User: The target is the flagellar export chaperone FliS from Sanguibacter: MTATATARRAQFLRESVLSASPERLVTMMYDRLVLDLERAGAAAEARDRSATVQHASHAQDILAELMSTLDLSFWDGAKELFALYTHLLTETMGATVTLDAARLATCRTHVAGLRDAWHGALHEINVEARGIPAPERTVGPRGDLGIA

The starting binder is: PTIEEMLDLFKSRGGPRDYLRLLRAAAQAPPDSPEAKAARRWRRRFRRTLRRLYADDGYPGLFDDE

Where does it sit?

Reply: Its first helix lies against the target's Leu84, His110 and Leu114, its second against Trp75, Trp118 and Ile125, and its third along Leu25, Met29, Arg32 and Glu65. All structures and binding verdicts here come from computation, not measurement. Each round mutates the parent sequence, meaning the best design so far.

User: Round one is L7Y, R51N and L53M. Leu7 touches the target's Leu84, His110 and Leu114, Arg51 has no steady partner, and Leu53 meets Arg32, His58 and Ile62. Do they help or hurt?

Reply: Neither, by prediction, so the parent stays. Tyr7 and Met53 keep the same neighbours, though the backbone hydrogen bond to the target's Arg32 goes, and Asn51 stays unengaged.

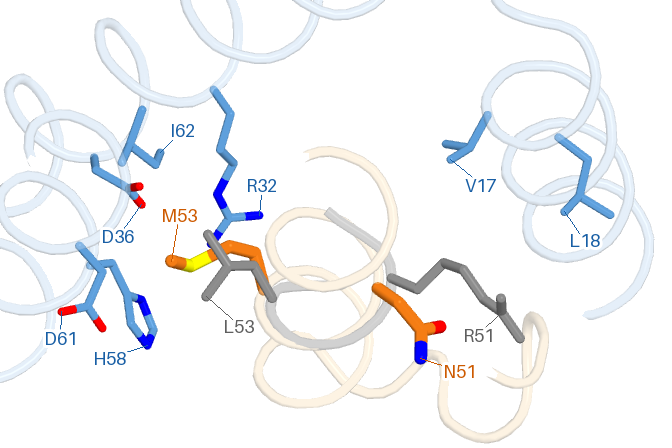
L53M and R51N near the target's Val17, Arg32, His58 and Ile62, with old side chains gray, new ones orange and target residues blue. In every panel, a dashed line is a polar contact in that particular model; the text follows the consensus of the predictions, so the two can differ.

User: Next are K11H, R45Q and F63R. Lys11 touches the target's Ala117, Arg45 pairs with Glu65, and Phe63 rests on Leu13 and Arg14. Is binding tighter?

Reply: No, predicted binding is essentially unchanged, and the parent stays. His11 and Gln45 only graze the target and Arg63 lets go, suggesting the old contacts contribute little.

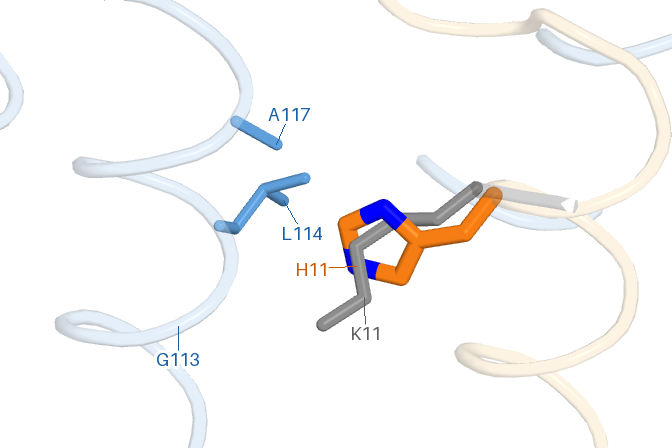
K11H beside the target's Gly113, Leu114 and Ala117.

User: Take L20V, R24Q and R52I. Leu20 nestles among the target's Glu23, Val26, Trp118, Ala121 and Leu122, while Arg24 pairs with Glu23 and Arg52 with Asp61. How does affinity compare?

Reply: It closely matches the parent's in the prediction, so nothing carries forward. Val20 loses the target's Trp118 but reaches Ile125, Gln24 hydrogen-bonds to Glu23, and Ile52 disengages. A new salt bridge from binder Arg17 to Glu128 may compensate.

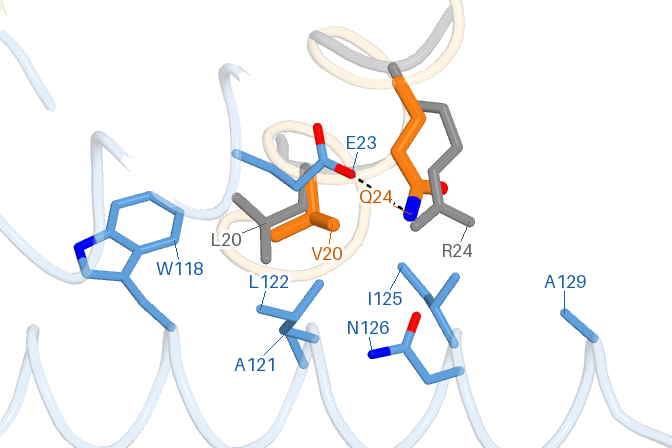
L20V and R24Q near the target's Glu23, Trp118 and Ile125.

User: How does A38I, Y59H and F63D fare? Ala38 touches the target's Leu72, Tyr59 touches Thr6 and Ala10, and Phe63 touches Leu13 and Arg14.

Reply: About equally in the model, leaving the parent in place. Ile38 brushes the target's Asp71, while His59 and Asp63 lose their contacts, so the binder's tail seems to contribute little.

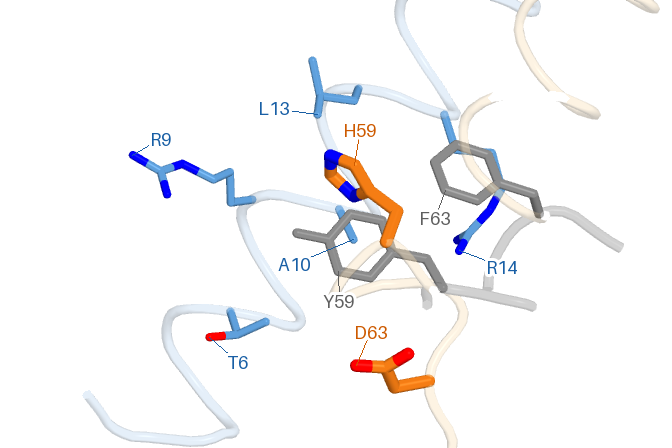
Y59H and F63D near the target's Thr6, Ala10, Leu13 and Arg14.

User: Now P16G, T49M and R51L. Pro16 rests on the target's Ala117 and Trp118, Thr49 on Met29 and Glu65, and Arg51 on nothing steady. How does binding change?

Reply: They boost predicted binding, and this becomes the parent. Met49 extends to the target's Asp61, Leu51 gains Arg14 and Val17, and Gly16 skims Trp118. Added nonpolar packing along the third helix is a plausible cause, though no mutation is isolated.

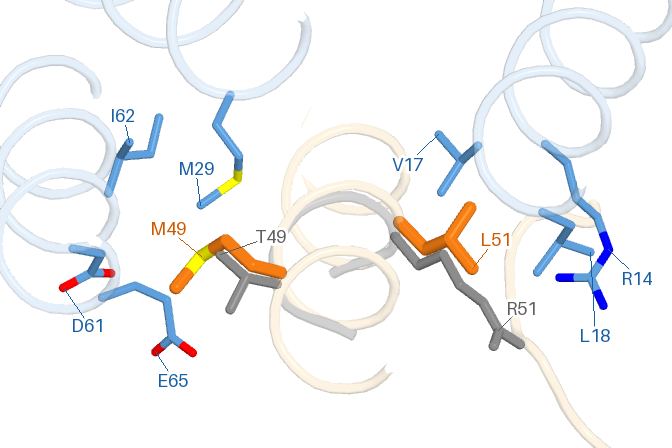
T49M and R51L near the target's Arg14, Val17, Met29, Asp61 and Glu65.

User: Do K11Y, S12A and F46L help or hurt? Lys11 now touches the target's Gly113, Ser12 is free, and Phe46 spans Leu25, Val26, Met29, Glu65, Leu66 and Thr69.

Reply: The prediction says neither, so the parent remains. Leu46 keeps the target's Leu25, Met29 and Glu65, and Ala12 grazes Ala148. Tyr11 gains Ala117 and Arg142, perhaps offsetting the lost ring.

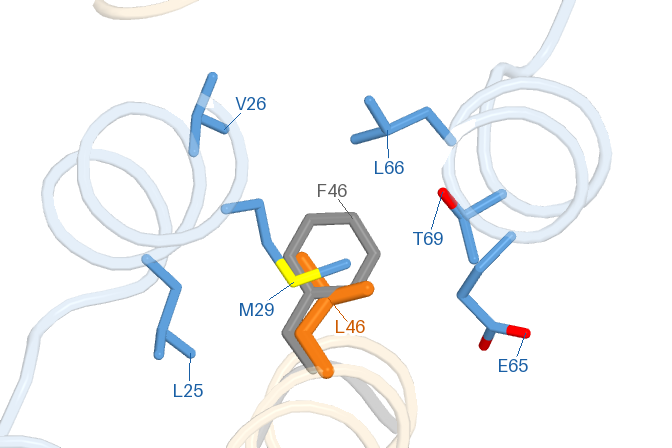
F46L among the target's Leu25, Val26, Met29 and Glu65.

User: Consider G16L, Y19M and L20W. Gly16 skims the target's Trp118, Tyr19 touches Phe74, Trp75 and Trp118, and Leu20 sits between Val26 and Leu122. Is binding tighter?

Reply: No, it is predicted to be weaker, and they are dropped. Leu16 meets the target's Ala117 and Trp118, Met19 loses Trp75, and Trp20 adds Thr27, Ile125 and a hydrogen bond. The first helix's contacts shift, so the extra bulk may disturb its seating.

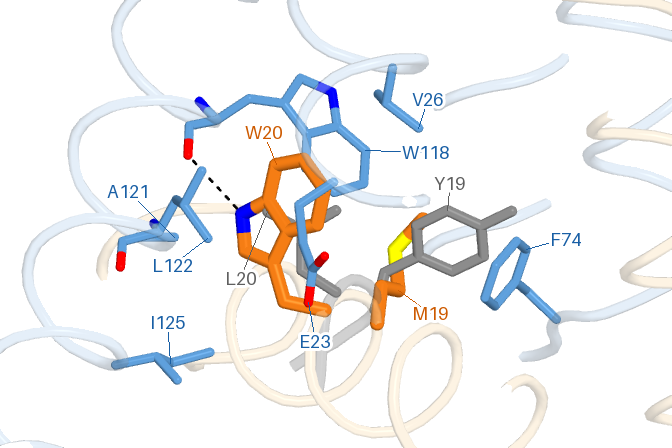
L20W and Y19M near the target's Val26, Phe74, Trp118 and Leu122.

User: Next come R21I, L50Y and L51F. Arg21 pairs with the target's Glu128, Leu50 touches Val17, Met28, Met29 and Arg32, and Leu51 touches Arg14 and Val17. How does affinity compare?

Reply: Computed affinity is about level, so the parent holds. Ile21 loses the salt bridge, which binder Arg17 takes over. Tyr50 gives up the target's Met29 and Arg32 while Phe51 adds Leu18, apparently an even trade.

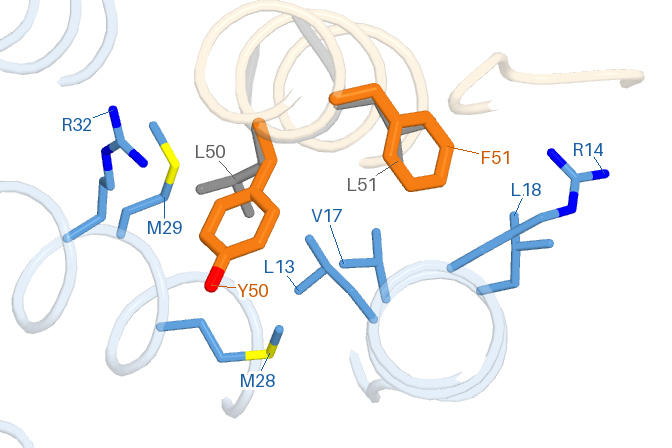
L50Y and L51F near the target's Val17, Leu18, Met28 and Met29.

User: How does W42L, L53F and F63L fare? Trp42 touches the target's Pro22, Val26 and Thr69, Leu53 touches Arg32, His58 and Ile62, and Phe63 grazes Arg14.

Reply: It fares better in the prediction and becomes the parent. Leu42 keeps the target's Pro22 and Thr69, Phe53 keeps the same partners, and Leu63 is free. A flat ring may fit better against Arg32 and His58, but the contacts alone don't explain the gain.

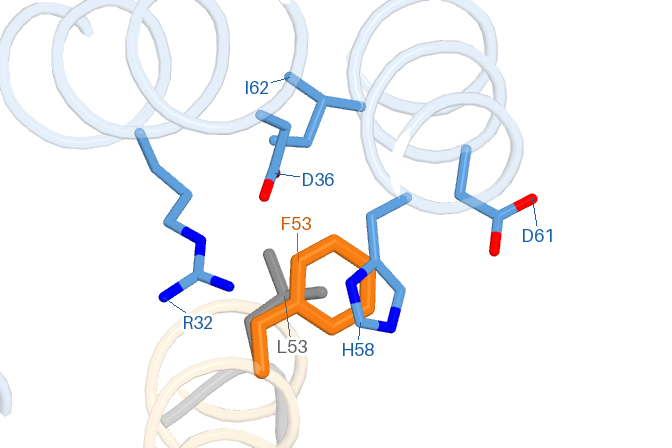
L53F beside the target's Arg32, His58 and Ile62.

User: Now E4F, L50V and F53Q. Glu4 hydrogen-bonds to the target's His110, Leu50 reaches from Val17 to Arg32, and Phe53 meets Arg32, His58 and Ile62. What happens to binding?

Reply: They erode it in the model and are discarded. Phe4 swaps the hydrogen bond for packing, Val50 loses the target's Arg32, and Gln53 bonds to the His58 backbone. That polar gain may not repay the lost nonpolar surface.

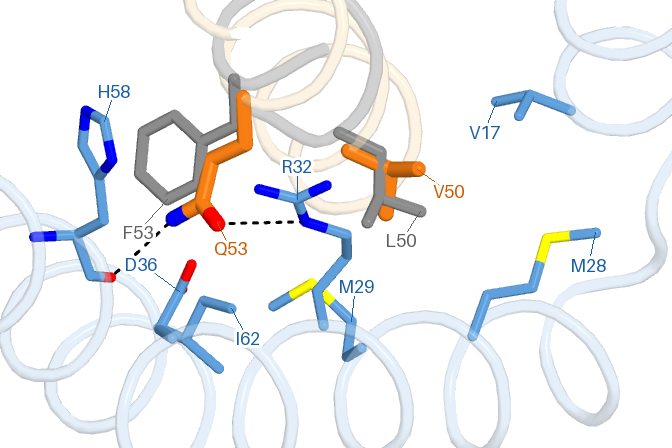
F53Q and L50V near the target's Met29, Arg32 and His58.

User: Do F10E, L42V and R47M help or hurt? Phe10 sits among the target's Trp75, Leu81, Leu84, Leu114, Ala117 and Trp118. Leu42 touches Pro22 and Thr69, and Arg47 touches Val17, Leu18 and Leu25.

Reply: They are predicted to hurt, so the parent stays. Glu10 retains only the target's Leu114, Val42 loses Pro22, and Met47 loses Leu25. A charge probably suits the greasy pocket around position 10 poorly.

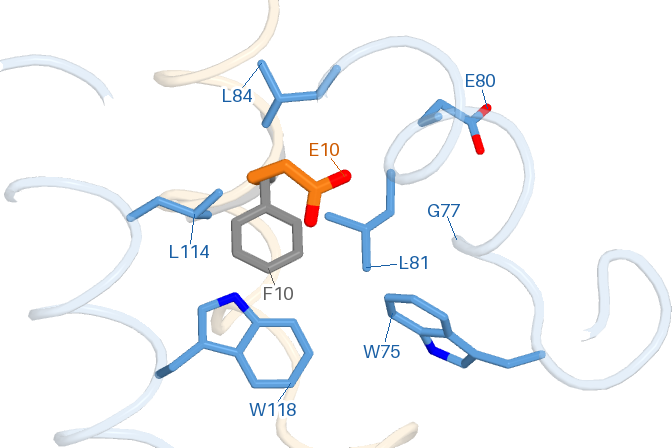
F10E among the target's Trp75, Leu81, Leu84, Leu114 and Trp118.

User: Take I3K, L20N and L42F. Ile3 touches the target's Leu84, His87 and His110, Leu20 sits by Val26, Trp118 and Leu122, and Leu42 touches Pro22 and Thr69. Is binding tighter?

Reply: No, predicted binding is far weaker, and none is kept. Lys3 retains its neighbours and Phe42 adds the target's Val26 and Leu72, but Asn20 holds only Glu23. Vacating that hydrophobic pocket is a likely contributor.

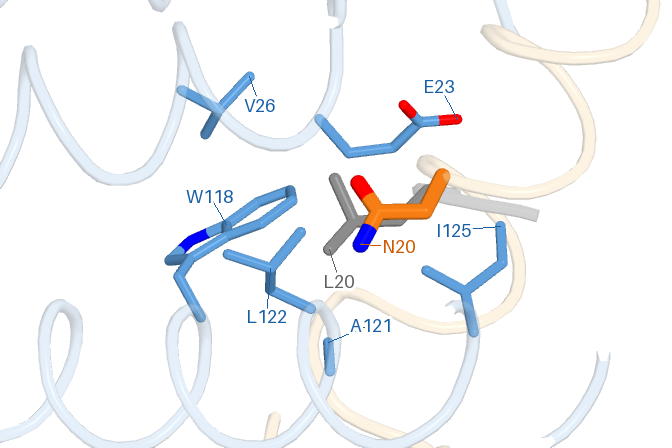
L20N near the target's Glu23, Val26, Trp118 and Leu122.

User: Next are R13V, D18W and D65S. Arg13 pairs with the target's Glu80, Asp18 brushes Trp75, and Asp65 brushes Arg14. How does affinity compare?

Reply: It falls short in the prediction, so the parent remains. Val13 and Ser65 have no steady partners, and Trp18 only grazes the target's Trp75 and Arg137. The lost salt bridge may matter, since little replaces it.

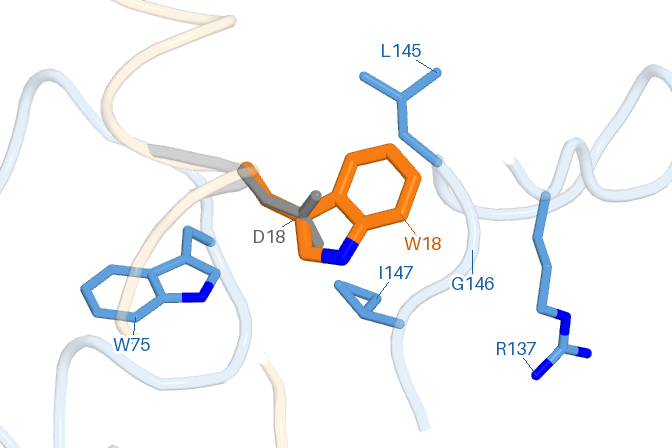
D18W near the target's Trp75 and Arg137.

User: How does S12V, G14Q and R43W fare? Ser12 grazes the target's Arg142, Gly14 grazes Ala121, and Arg43 lies on Pro22 and Leu25.

Reply: Far worse in the model, and it is dropped. Val12 meets the target's Leu114, Gln14 is free, and Trp43 keeps the old partners. Binder Glu4 and Leu7 lose His110, and Phe10 loses Leu114, so replacing glycine in the adjoining turn may displace the first helix.

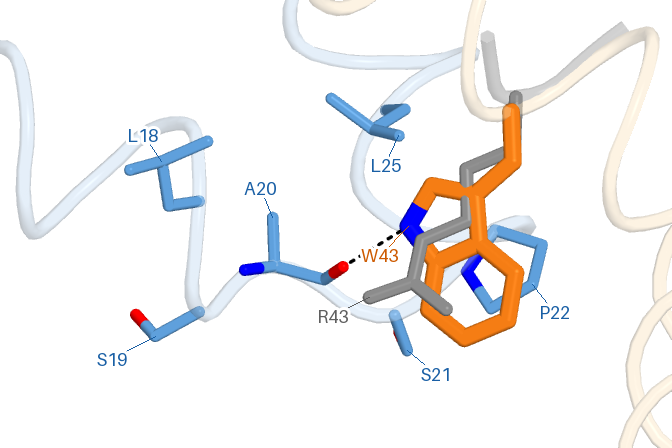
R43W beside the target's Pro22 and Leu25.

User: Now L7I, F10E and Y54N. Leu7 touches the target's Leu84, His110 and Leu114, Phe10 fills the pocket by Trp118, and Tyr54 touches Leu13 and Arg32. How does binding change?

Reply: Predicted binding erodes, so the parent stands. Ile7 keeps its partners, Asn54 loses the target's Arg32, and Glu10 again holds only Leu114, reinforcing the suspicion that this pocket disfavors charge.

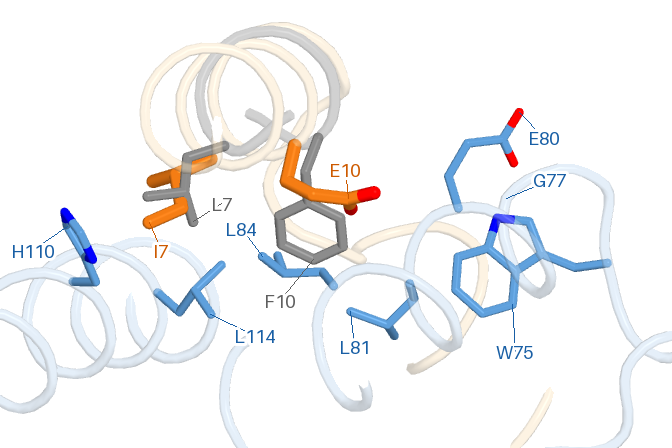
F10E and L7I near the target's Leu81, Leu84, His110 and Leu114.

User: Do Y19V, F53L and Y59Q help or hurt? Tyr19 touches the target's Leu70, Phe74, Trp75 and Trp118, Phe53 meets Arg32, His58 and Ile62, and Tyr59 hydrogen-bonds to Arg9.

Reply: They hurt, by prediction, and are set aside. Val19 loses the target's Leu70 and Phe74, Leu53 keeps its neighbours, and Gln59 merely brushes Arg39. Each removes a ring, so reduced packing may be responsible.

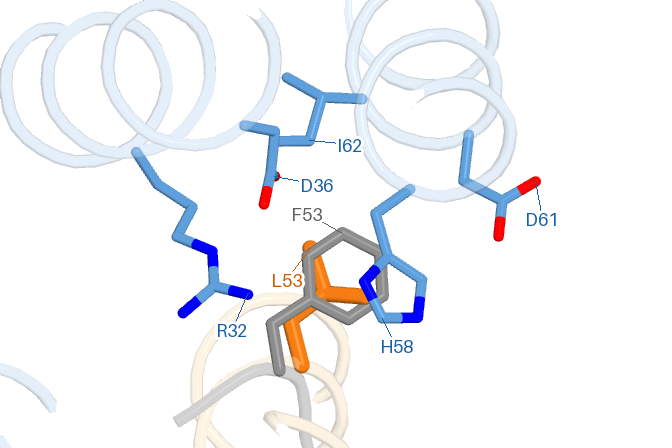
F53L beside the target's Arg32, His58 and Ile62.

User: Consider G14K, R43A and F46L. Gly14 grazes the target's Ala121, Arg43 touches Pro22 and Leu25, and Phe46 bridges from Leu25 to Thr69. Is binding tighter?

Reply: No, modelled binding is weaker, and the parent stays. Lys14 is free, Ala43 loses the target's Leu25, and Leu46 loses Glu65, Leu66 and Thr69. F46L appeared in a tie earlier, so its companions may matter more.

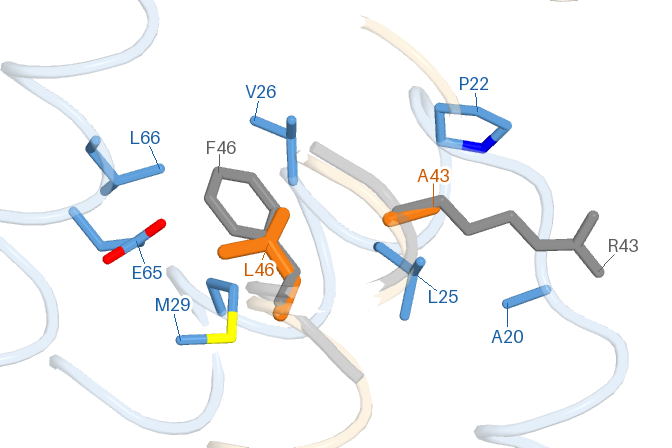
F46L and R43A near the target's Pro22, Leu25, Met29 and Glu65.

User: Take G14W, L20V and F53Y. Gly14 skims the target's Ala121, Leu20 sits by Val26, Trp118 and Leu122, and Phe53 by Arg32 and His58. How does affinity compare?

Reply: It is predicted to fall short, so nothing is kept. Trp14 reaches the target's Asp76 and Gly77, Val20 loses Val26 and Leu122, and Tyr53 bonds to the His58 backbone. Binder Phe10 slips off Trp118. Since L20V also featured in a tie, suspicion leans toward the lost glycine.

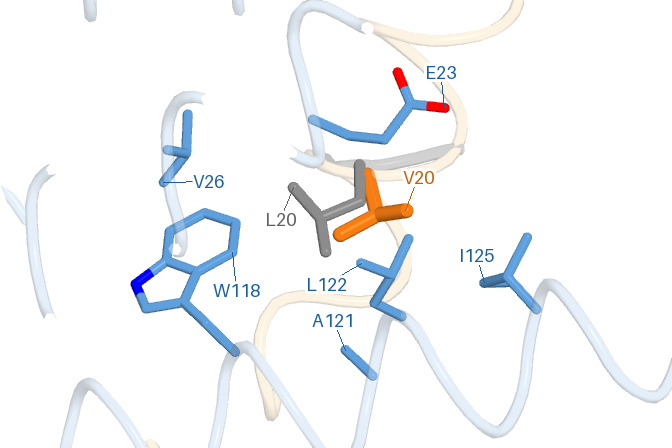
L20V near the target's Val26, Trp118, Leu122 and Ile125.

User: How does F10I, G14L and A39S fare? Phe10 reaches the target's Leu114 and Trp118, Gly14 grazes Ala121, and Ala39 grazes Pro22.

Reply: Worse in the prediction, leaving the parent unchanged. Ile10 touches the target's Glu80, Leu81 and Leu84 but misses Leu114 and Trp118, while Leu14 and Ser39 make only glancing contact. Isoleucine may be too short to span the pocket, though the glycine is lost here too.

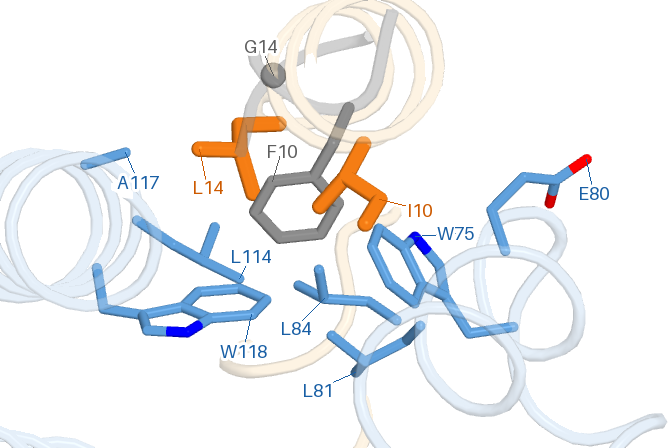
F10I and G14L near the target's Trp75, Leu81, Leu84 and Trp118.

User: Which design is best overall?

Reply: The one carrying P16G, T49M and R51L from round five, with W42L, L53F and F63L from round nine. It is predicted to bind far better than the start, with a confidently modelled interface: PTIEEMLDLFKSRGGGRDYLRLLRAAAQAPPDSPEAKAARRLRRRFRRMLLRFYADDGYPGLLDDE

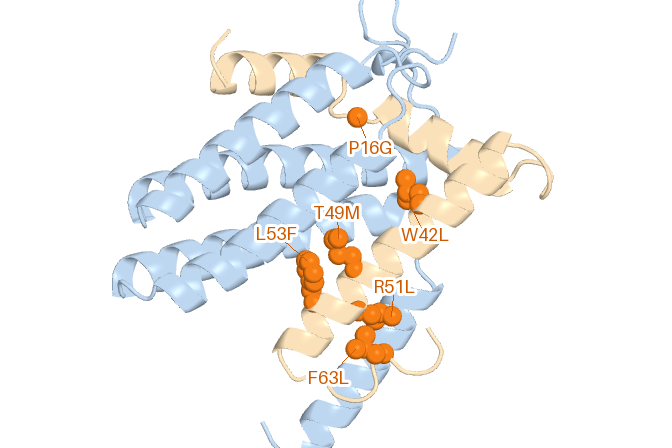
The final complex, with the target pale blue, the binder pale orange and side chains that differ from the start as orange spheres.

User: What does this target want from a binder?

Reply: The predictions favor well-fitted nonpolar side chains, although mutations always come in groups, so individual roles are inferred. Binder Phe10 fills the pocket between the target's Leu81, Leu114 and Trp118, Tyr19 meets Phe74 and Trp75, and Leu20 fits between Val26 and Leu122. Along the third helix, they favor Leu42 by the target's Pro22, a large hydrophobe at 46 over Leu25 and Met29, Met49 by Ile62, Leu50 and Leu51 by Val17, and Phe53 against Arg32 and His58.

Binder Gly14 looks worth keeping, since every variant replacing it does worse, and so may Arg13, which pairs with the target's Glu80. Salt bridges from binder positions 21, 24, 45 and 52 seem more negotiable, as does position 63. The predictions disfavor charge at 10, a polar or very bulky residue at 20, and smaller side chains at 19.